How does a binder hold on to a surface where greasy side chains lie among charges of both signs? This site on cytidine deaminase from Spiroplasma posed that problem. It combined helix and strand, and any polar group that a binder covered would need a new partner to replace the water it lost.

The target sequence: MKKEIIFEKLKLLLKNAYVPYSKFPVSCIVFLKDGTEVRGVNVENAAFPSGICAERVALPQVFAMGYNKNDIESLAIMTSSKGFGSPCGMCRQFMSELFDKNVDIEMFNIDKYLGKFTIDDFLPYQFSSKELK

The starting nanobody: QVQLQESGGGLVQAGGSLRLSCAASGRTFSDLLVGWFRQAPGKEREFVAAVFVETGATYNADSVKGRFTISRDNAKNTVSLQMNSLKPEDTAVYYCAAERVFAITSKYWEYWGQGTQVTVSS

The two are predicted to dock like this:
């Protein structure tokens, strides 16, 4: 899919975010291997720890629809920043449970495509199920 | 669901013009990304142009840039492809396609029309 089309989809989604406190919308699209797209936007809370990032809105829906983590091809994230806005630590940990290194994470800001990353680029020493033994 | 019906194909001389139309039926035209693809015999289907109905933002393939213009008509729920300066290499079956942009989930180009033949003679 052309990066320009993904950019416009993400930009249109930003308008649906609930961000009365930060005024910093984030949008996300999960691309499944069968061509299904699953969307999320951030939803803030006055008690900030109760807010939910765009990735954590989109990814649970994949499972609710009957897919599993192996069906995930890539994820695209747009922040409303003009710089590089990366996923927060909680969102990185959430994604690390679901993504292997083959899952592309495509980052956008409000102006442009920033590049393609993997979860290892954001969380190189991940907490994993191996830590729970 | 969304149904798509193409019209306006035909035979045209090189250098000529043709206007394709795609009528969309369904609940919410403004929620669509609508595009045109084409497929010449023995070749893969290729992207031509697309428009986001909500904003009017458009995207063209490099091979048709400056010659083809995609547009929308919200009153008629149609998307048109104005094709100018046609070349024999533009000969193909042209397909209208669409996807839902604001749906919680969608498929990439989930709806397709039947196609309309465009033939450009030299």
């Amino acid at each position: 899919m052309k990066k320009e089309i993904i950019f416009e989809k993400l930009k249109l989604l930003l308008k649906n975010a609930y961000v009365p406190y930060s005024k910093f919308p984030v949008s996300c699209i999960v691309f499944l291997k069968d061509g299904t797209e699953v969307r999320g936007v951030n939803v803030e809370n006055a008690a900030f720890p109760s807010g939910i990032c765009a990735e954590r809105v989109a990814l649970p829906q994949v499972f609710a629809m009957g897919y599993n983590k192996n069906d995930i091809e890539s994820l695209a994230i747009m922040t409303s920043s003009k710089g590089f806005g990366s996923p927060c630590g909680m969102c990185r940990q959430f994604m690390s449970e679901l993504f292997d290194k083959n899952v592309d994470i495509e980052m956008f800001n409000i102006d442009k495509y920033l590049g393609k990353f993997t979860i290892d680029d954001f969380l190189p020493y991940q907490f994993s199920s191996k830590e729970l033994k | 669901q969304v149904q798509l019906q193409e019209s306006g194909g035909g035979l045209v001389q090189a250098g000529g013009s043709l206007r394709l139309s795609c009528a969309a039926s369904g609940r919410t035209f403004s929620d669509l990304l609508v595009g045109w693809f084409r497929q010449a015999p023995g070749k893969e289907r290729e992207f031509v142009a697309a428009v986001f109905v909500e904003t009017g933002a458009t995207y063209n393939a490099d091979s048709v840039k400056g010659r083809f213009t995609i547009s929308r008509d919200n009153a008629k729920n149609t998307v048109s492809l104005q094709m100018n300066s046609l070349k024999p290499e533009d000969t193909a079956v042209y397909y209208c396609a669409a996807e839902r942009v604001f749906a919680i989930t969608s498929k990439y180009w989930e709806y397709w029309g039947q196609g309309t033949q465009v033939t450009v003679s030299s």

All structures and binding effects here were model predictions, and experiments might tell a different story. Residues were numbered sequentially along each chain, without an antibody numbering scheme. Each variant was built on the current lead, initially the starting nanobody, and compared with it.

## Variant 1: Y59D

Y59D, in CDR2, underperformed in silico. The binder's Tyr59 had rested against the target's helical Glu4, Ile5 and Glu8, hydrogen-bonding to Glu8. With aspartate, the nanobody could not be placed reliably. Trading a broad ring for a short acid beside glutamates probably cost packing and added repulsion.

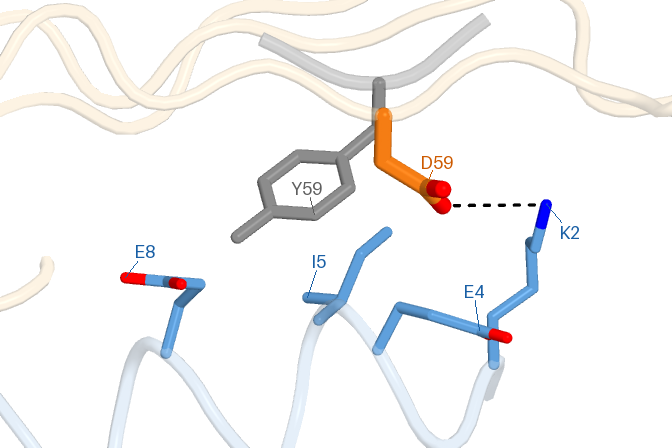
Y59D beside target Lys2, Glu4, Ile5 and Glu8, with the old side chain gray, the new one orange and target residues blue. These views use one predicted model apiece and draw its polar contacts as dashes; the discussion ignores those that don't recur across predictions.

## Variant 2: F52I

F52I, also in CDR2, was predicted to destabilize the complex greatly. The binder's Phe52 had spanned target Ile5, Glu8, Lys9 and Leu12, while the variant had no dependable binding geometry. Isoleucine is also hydrophobic, so the ring's shape and reach seemed to matter.

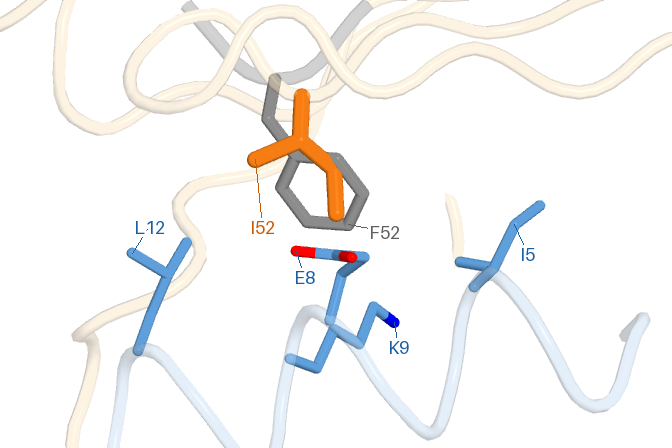
F52I with target Ile5, Glu8, Lys9 and Leu12.

## Variant 3: K107T

With K107T in CDR3, the design underperformed in silico. The lysine had formed a salt bridge with target Asp34 and hydrogen bonds to that residue's backbone and to Thr36. Threonine, short and neutral, probably could not replace these links, although the variant's placement was too uncertain to tell.

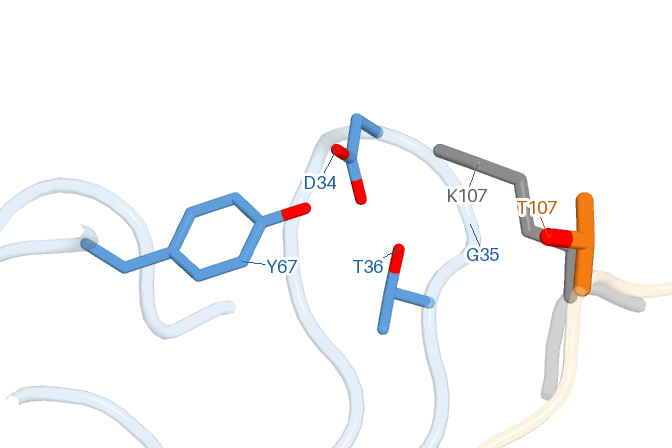
K107T near target Asp34, Gly35, Thr36 and Tyr67.

## Variant 4: R100D+T105V

The CDR3 pair R100D+T105V was predicted to stabilize the complex, and this variant became the current lead. The binder's Arg100 had made a backbone hydrogen bond to target Arg39, which Asp100 only grazed. Val105 kept threonine's packing against target Val38 and Met65, and binder Val101 gained contact with target Lys9.

Valine may have suited its nonpolar neighbors better, and removing a positive charge near Arg39 may have eased repulsion. Neither substitution was tested alone.

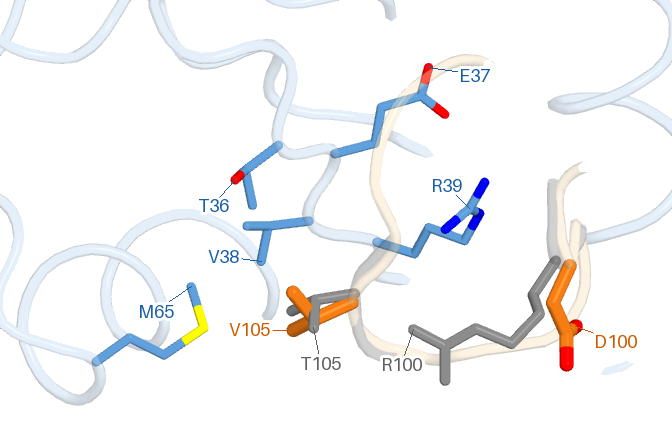
R100D+T105V with target Thr36, Glu37, Val38, Arg39 and Met65.

## Variant 5: T55S+A103D

T55S+A103D, spanning CDR2 and CDR3, outperformed the current lead in silico, and both substitutions were carried forward. Binder residue 55 hydrogen-bonded to target Glu8 before and after, and residue 103 kept its backbone bond to target Arg39. An acid near that arginine might have helped, but the unchanged contacts did not explain the gain.

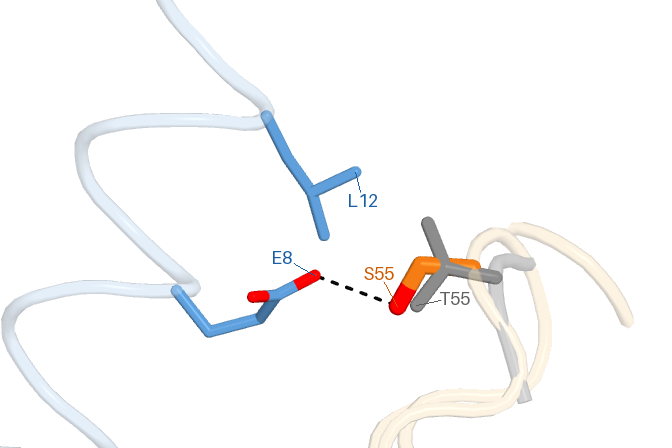
T55S beside target Glu8 and Leu12.

## Variant 6: V101Y+S106Y

V101Y+S106Y put two tyrosines into CDR3 and underperformed badly in silico. The binder's Val101 had touched target Lys9 and bonded through its backbone to Arg39. Its Ser106 had paired backbones with target Glu37 and also hydrogen-bonded to Arg39. No reliable arrangement emerged afterward, perhaps because one or both rings crowded a loop lying close against the strand.

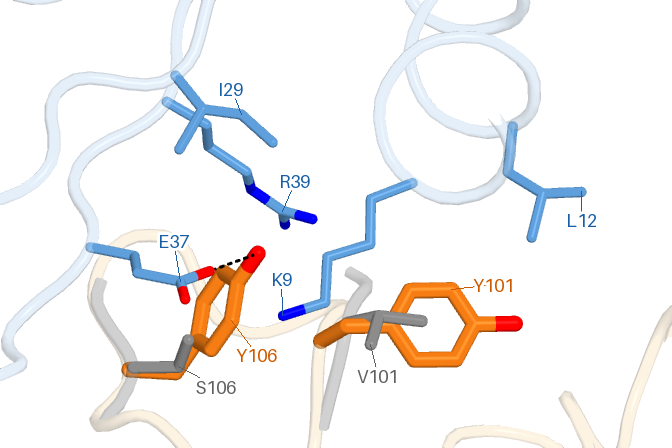
V101Y+S106Y with target Lys9, Leu12, Ile29, Glu37 and Arg39.

## Variant 7: S30R

S30R, in CDR1, left predicted binding essentially unchanged and was not kept. Neither serine nor arginine made lasting contact with the target, so the added charge presumably faced solvent.

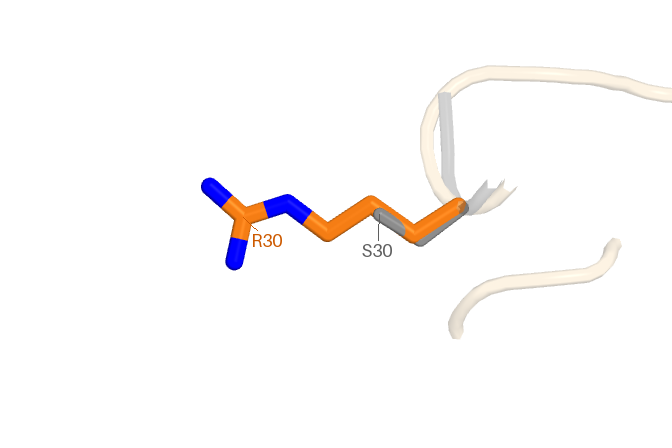
S30R, with no target residue near enough to be drawn.

## Variant 8: Y59R

For Y59R, the prediction was a strongly destabilized complex. In the current lead, Tyr59 packed against target Glu4 and Ile5. Arginine lay against target Met1, Glu4 and Glu8 and formed salt bridges with the glutamates, but the Ile5 contact disappeared, as did the hydrogen bond from binder Ser55 to Glu8.

Charges of both signs had now fared worse than tyrosine. That suggested that aromatic packing here was worth more than salt bridges, which must compete with water.

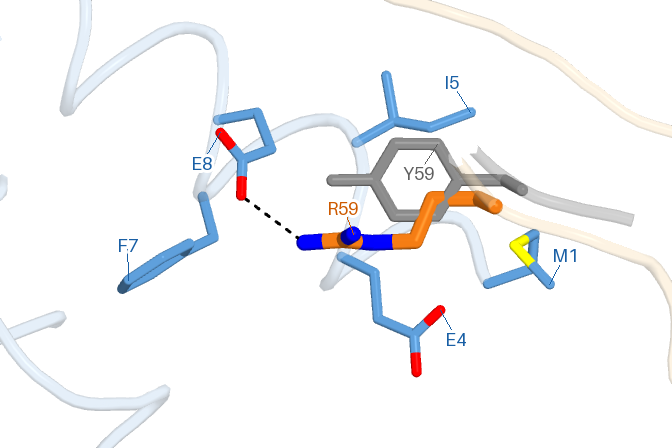
Y59R among target Met1, Glu4, Ile5, Phe7 and Glu8.

## Variant 9: Y108G

Y108G, in CDR3, outperformed in silico and joined the current lead. The binder's Tyr108 had shared a backbone hydrogen bond with target Gly35, whereas glycine made no persistent contact. Elsewhere, binder Asp100 gained a backbone bond to target Arg39 and binder Lys107 a hydrogen bond to target Tyr67, while binder Ser106 lost its bond to Arg39. Glycine's flexibility may have let the loop settle more favorably overall.

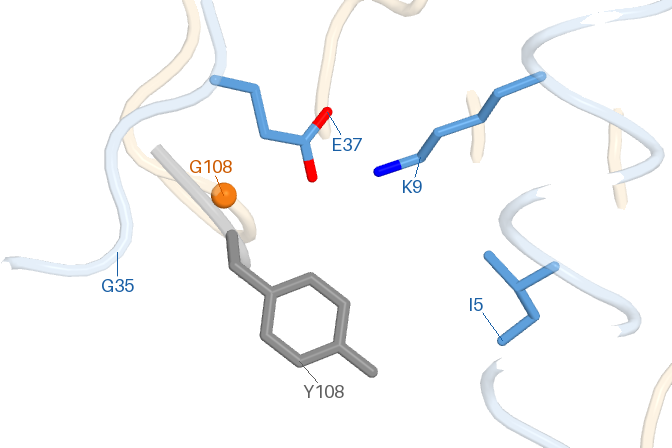
Y108G with target Ile5, Lys9, Gly35 and Glu37.

## Variant 10: F102W

F102W enlarged a CDR3 ring and was predicted to destabilize the complex severely. Phenylalanine had leaned on target Leu12, and tryptophan touched both Leu12 and Asn16. The binder's framework Phe47 gained contact with target Ile5, while its Glu54 lost contact with Leu12. The larger ring may have shifted neighboring loops, though these changes hardly accounted for so large a loss.

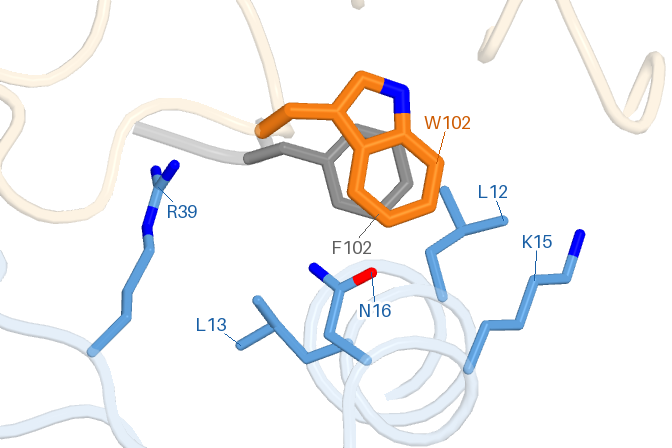
F102W beside target Leu12, Leu13, Lys15, Asn16 and Arg39.

## Variant 11: D103A+I104L

In silico, D103A+I104L performed about as well as the current lead, which stayed in place. Both CDR3 positions kept their backbone hydrogen bonds to target Arg39, and such bonds can tolerate different side chains. Restoring alanine also cast doubt on Asp103 as the source of the earlier gain, unless leucine had offset its loss.

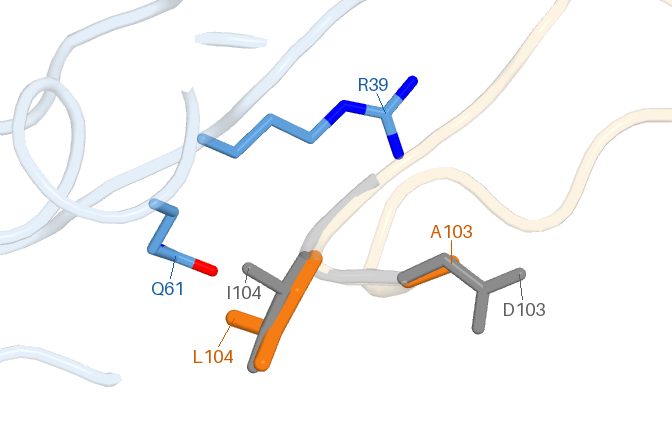
D103A+I104L near target Arg39 and Gln61.

## Variant 12: F102R+V105R

F102R+V105R, both in CDR3, underperformed by a wide margin in silico. Binder Arg102 still touched target Leu12, reached Lys15 and hydrogen-bonded to Asn16, but Arg105 gave up valine's packing against target Val38 and Met65. Binder Asp103 and Ile104 lost their backbone bonds to target Arg39, though Ile104 now packed against it, and binder Phe52 lost Leu12. One or both arginines may have pried the loop from the strand.

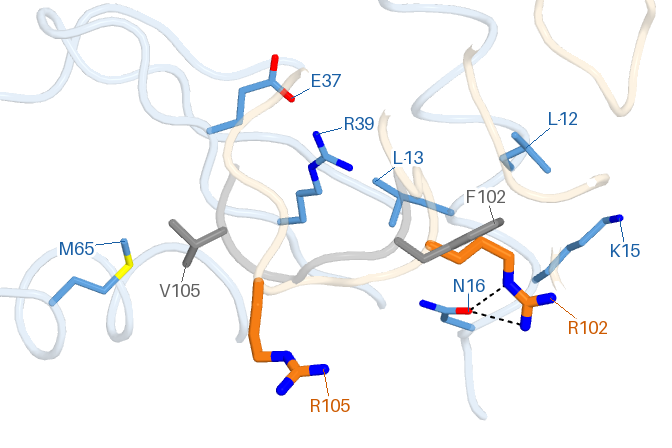
F102R+V105R with target Leu12, Lys15, Asn16, Glu37, Arg39 and Met65.

## Variant 13: L33S+A57N

Combining CDR1 and CDR2 substitutions in L33S+A57N was predicted to destabilize the complex sharply. Binder residue 33 only brushed the target in either form, and Asn57 added a hydrogen bond to target Glu8 while keeping alanine's packing there.

However, binder Phe52 lost target Lys9 and Leu12, and binder Tyr59 lost a hydrogen bond to the backbone of target Glu4, even as binder Phe47 and Val53 gained contacts. Leu33 may have supported CDR2 from within, or asparagine may have displaced that loop.

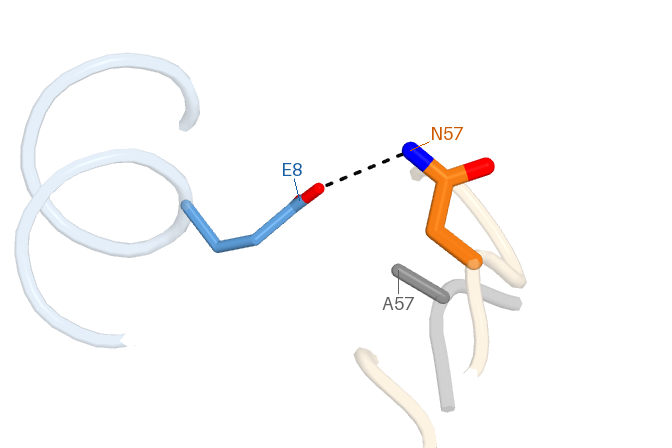
A57N beside target Glu8.

## Variant 14: F102W+K107T

The CDR3 variant F102W+K107T underperformed heavily in silico. In the current lead, Phe102 touched target Leu12, while Lys107 lay against target Thr36 and hydrogen-bonded to it and Tyr67. The variant could not be positioned with confidence. Each substitution had been unfavorable alone, and combining them brought no rescue.

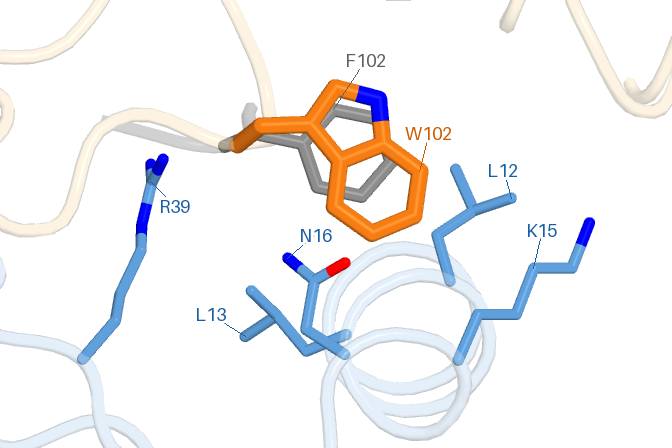
F102W with target Leu12, Leu13, Lys15, Asn16 and Arg39.

## Variant 15: S106E

S106E, in CDR3, was predicted to destabilize the complex. Glutamate preserved serine's backbone pairing with target Glu37 and added packing against Arg39. Its extra bulk, or its charge near Glu37, may have outweighed that contact.

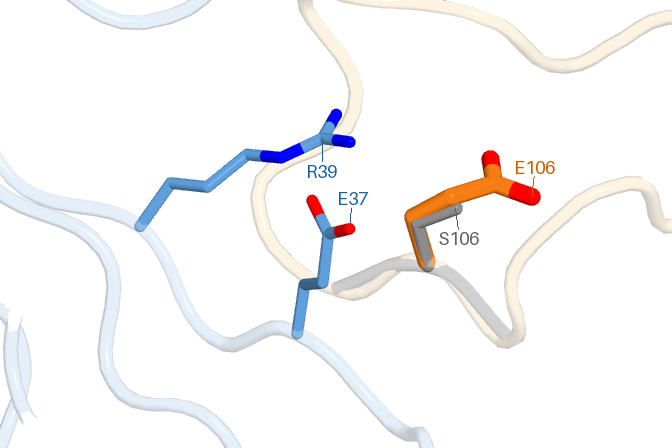
S106E near target Glu37 and Arg39.

## Variant 16: I104T+V105N

I104T+V105N made CDR3 more polar and underperformed in silico. Binder residue 104 still paired backbones with target Arg39, and residue 105 still touched target Val38 and Met65. The contacts alone gave no explanation, but burying an amide against nonpolar neighbors could have been costly, as could losing isoleucine's hydrophobic bulk.

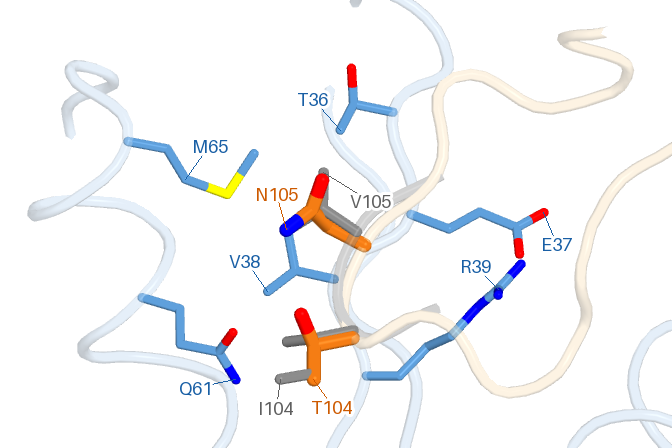
I104T+V105N with target Thr36, Glu37, Val38, Arg39, Gln61 and Met65.

## What the predictions favored

The best design was variant 9: QVQLQESGGGLVQAGGSLRLSCAASGRTFSDLLVGWFRQAPGKEREFVAAVFVESGATYNADSVKGRFTISRDNAKNTVSLQMNSLKPEDTAVYYCAAEDVFDIVSKGWEYWGQGTQVTVSS

It carried T55S+R100D+A103D+T105V+Y108G and far outperformed the starting nanobody in silico, with moderate confidence in its predicted interface.

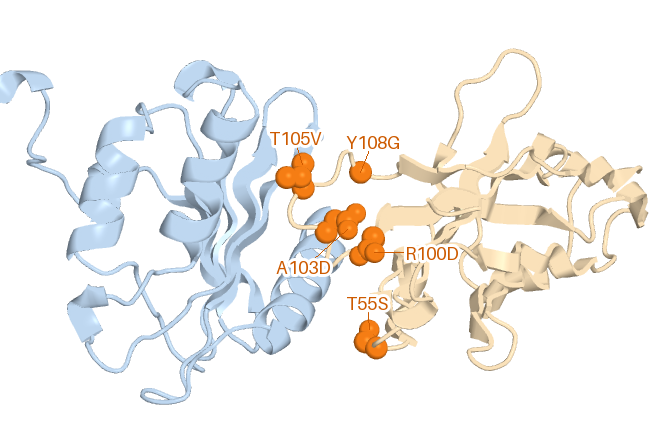
The whole final complex, with the target pale blue, the binder pale orange and side chains that differ from the start as orange spheres.

Against the target's helix, the predictions favored aromatic binder residues of particular sizes: Phe52 across Ile5 to Leu12, Tyr59 over Glu4 and Ile5, and Phe102 on Leu12. The binder's small Ser55 and Ala57 met target Glu8, while its Glu54 and Glu99, never varied, supplied salt bridges.

Along the target's strand, they favored a CDR3 backbone hydrogen-bonded to Glu37 and Arg39. That loop did best with a compact nonpolar valine at 105 facing target Val38 and Met65, a small serine at 106, a long lysine at 107 reaching target Thr36 and Tyr67, and glycine at 108. Positions 103 and 104 tolerated a modest paired change.

The predictions argued against charge at binder position 59, isoleucine at 52, tryptophan at 102, glutamate at 106 and threonine at 107. Paired substitutions also cast suspicion on bulk at 101 and on added polarity at 33, 57, 104 or 105. Above all, they favored preserving the aromatic packing and the backbone pairing with Glu37 and Arg39 over adding polar contacts at their expense.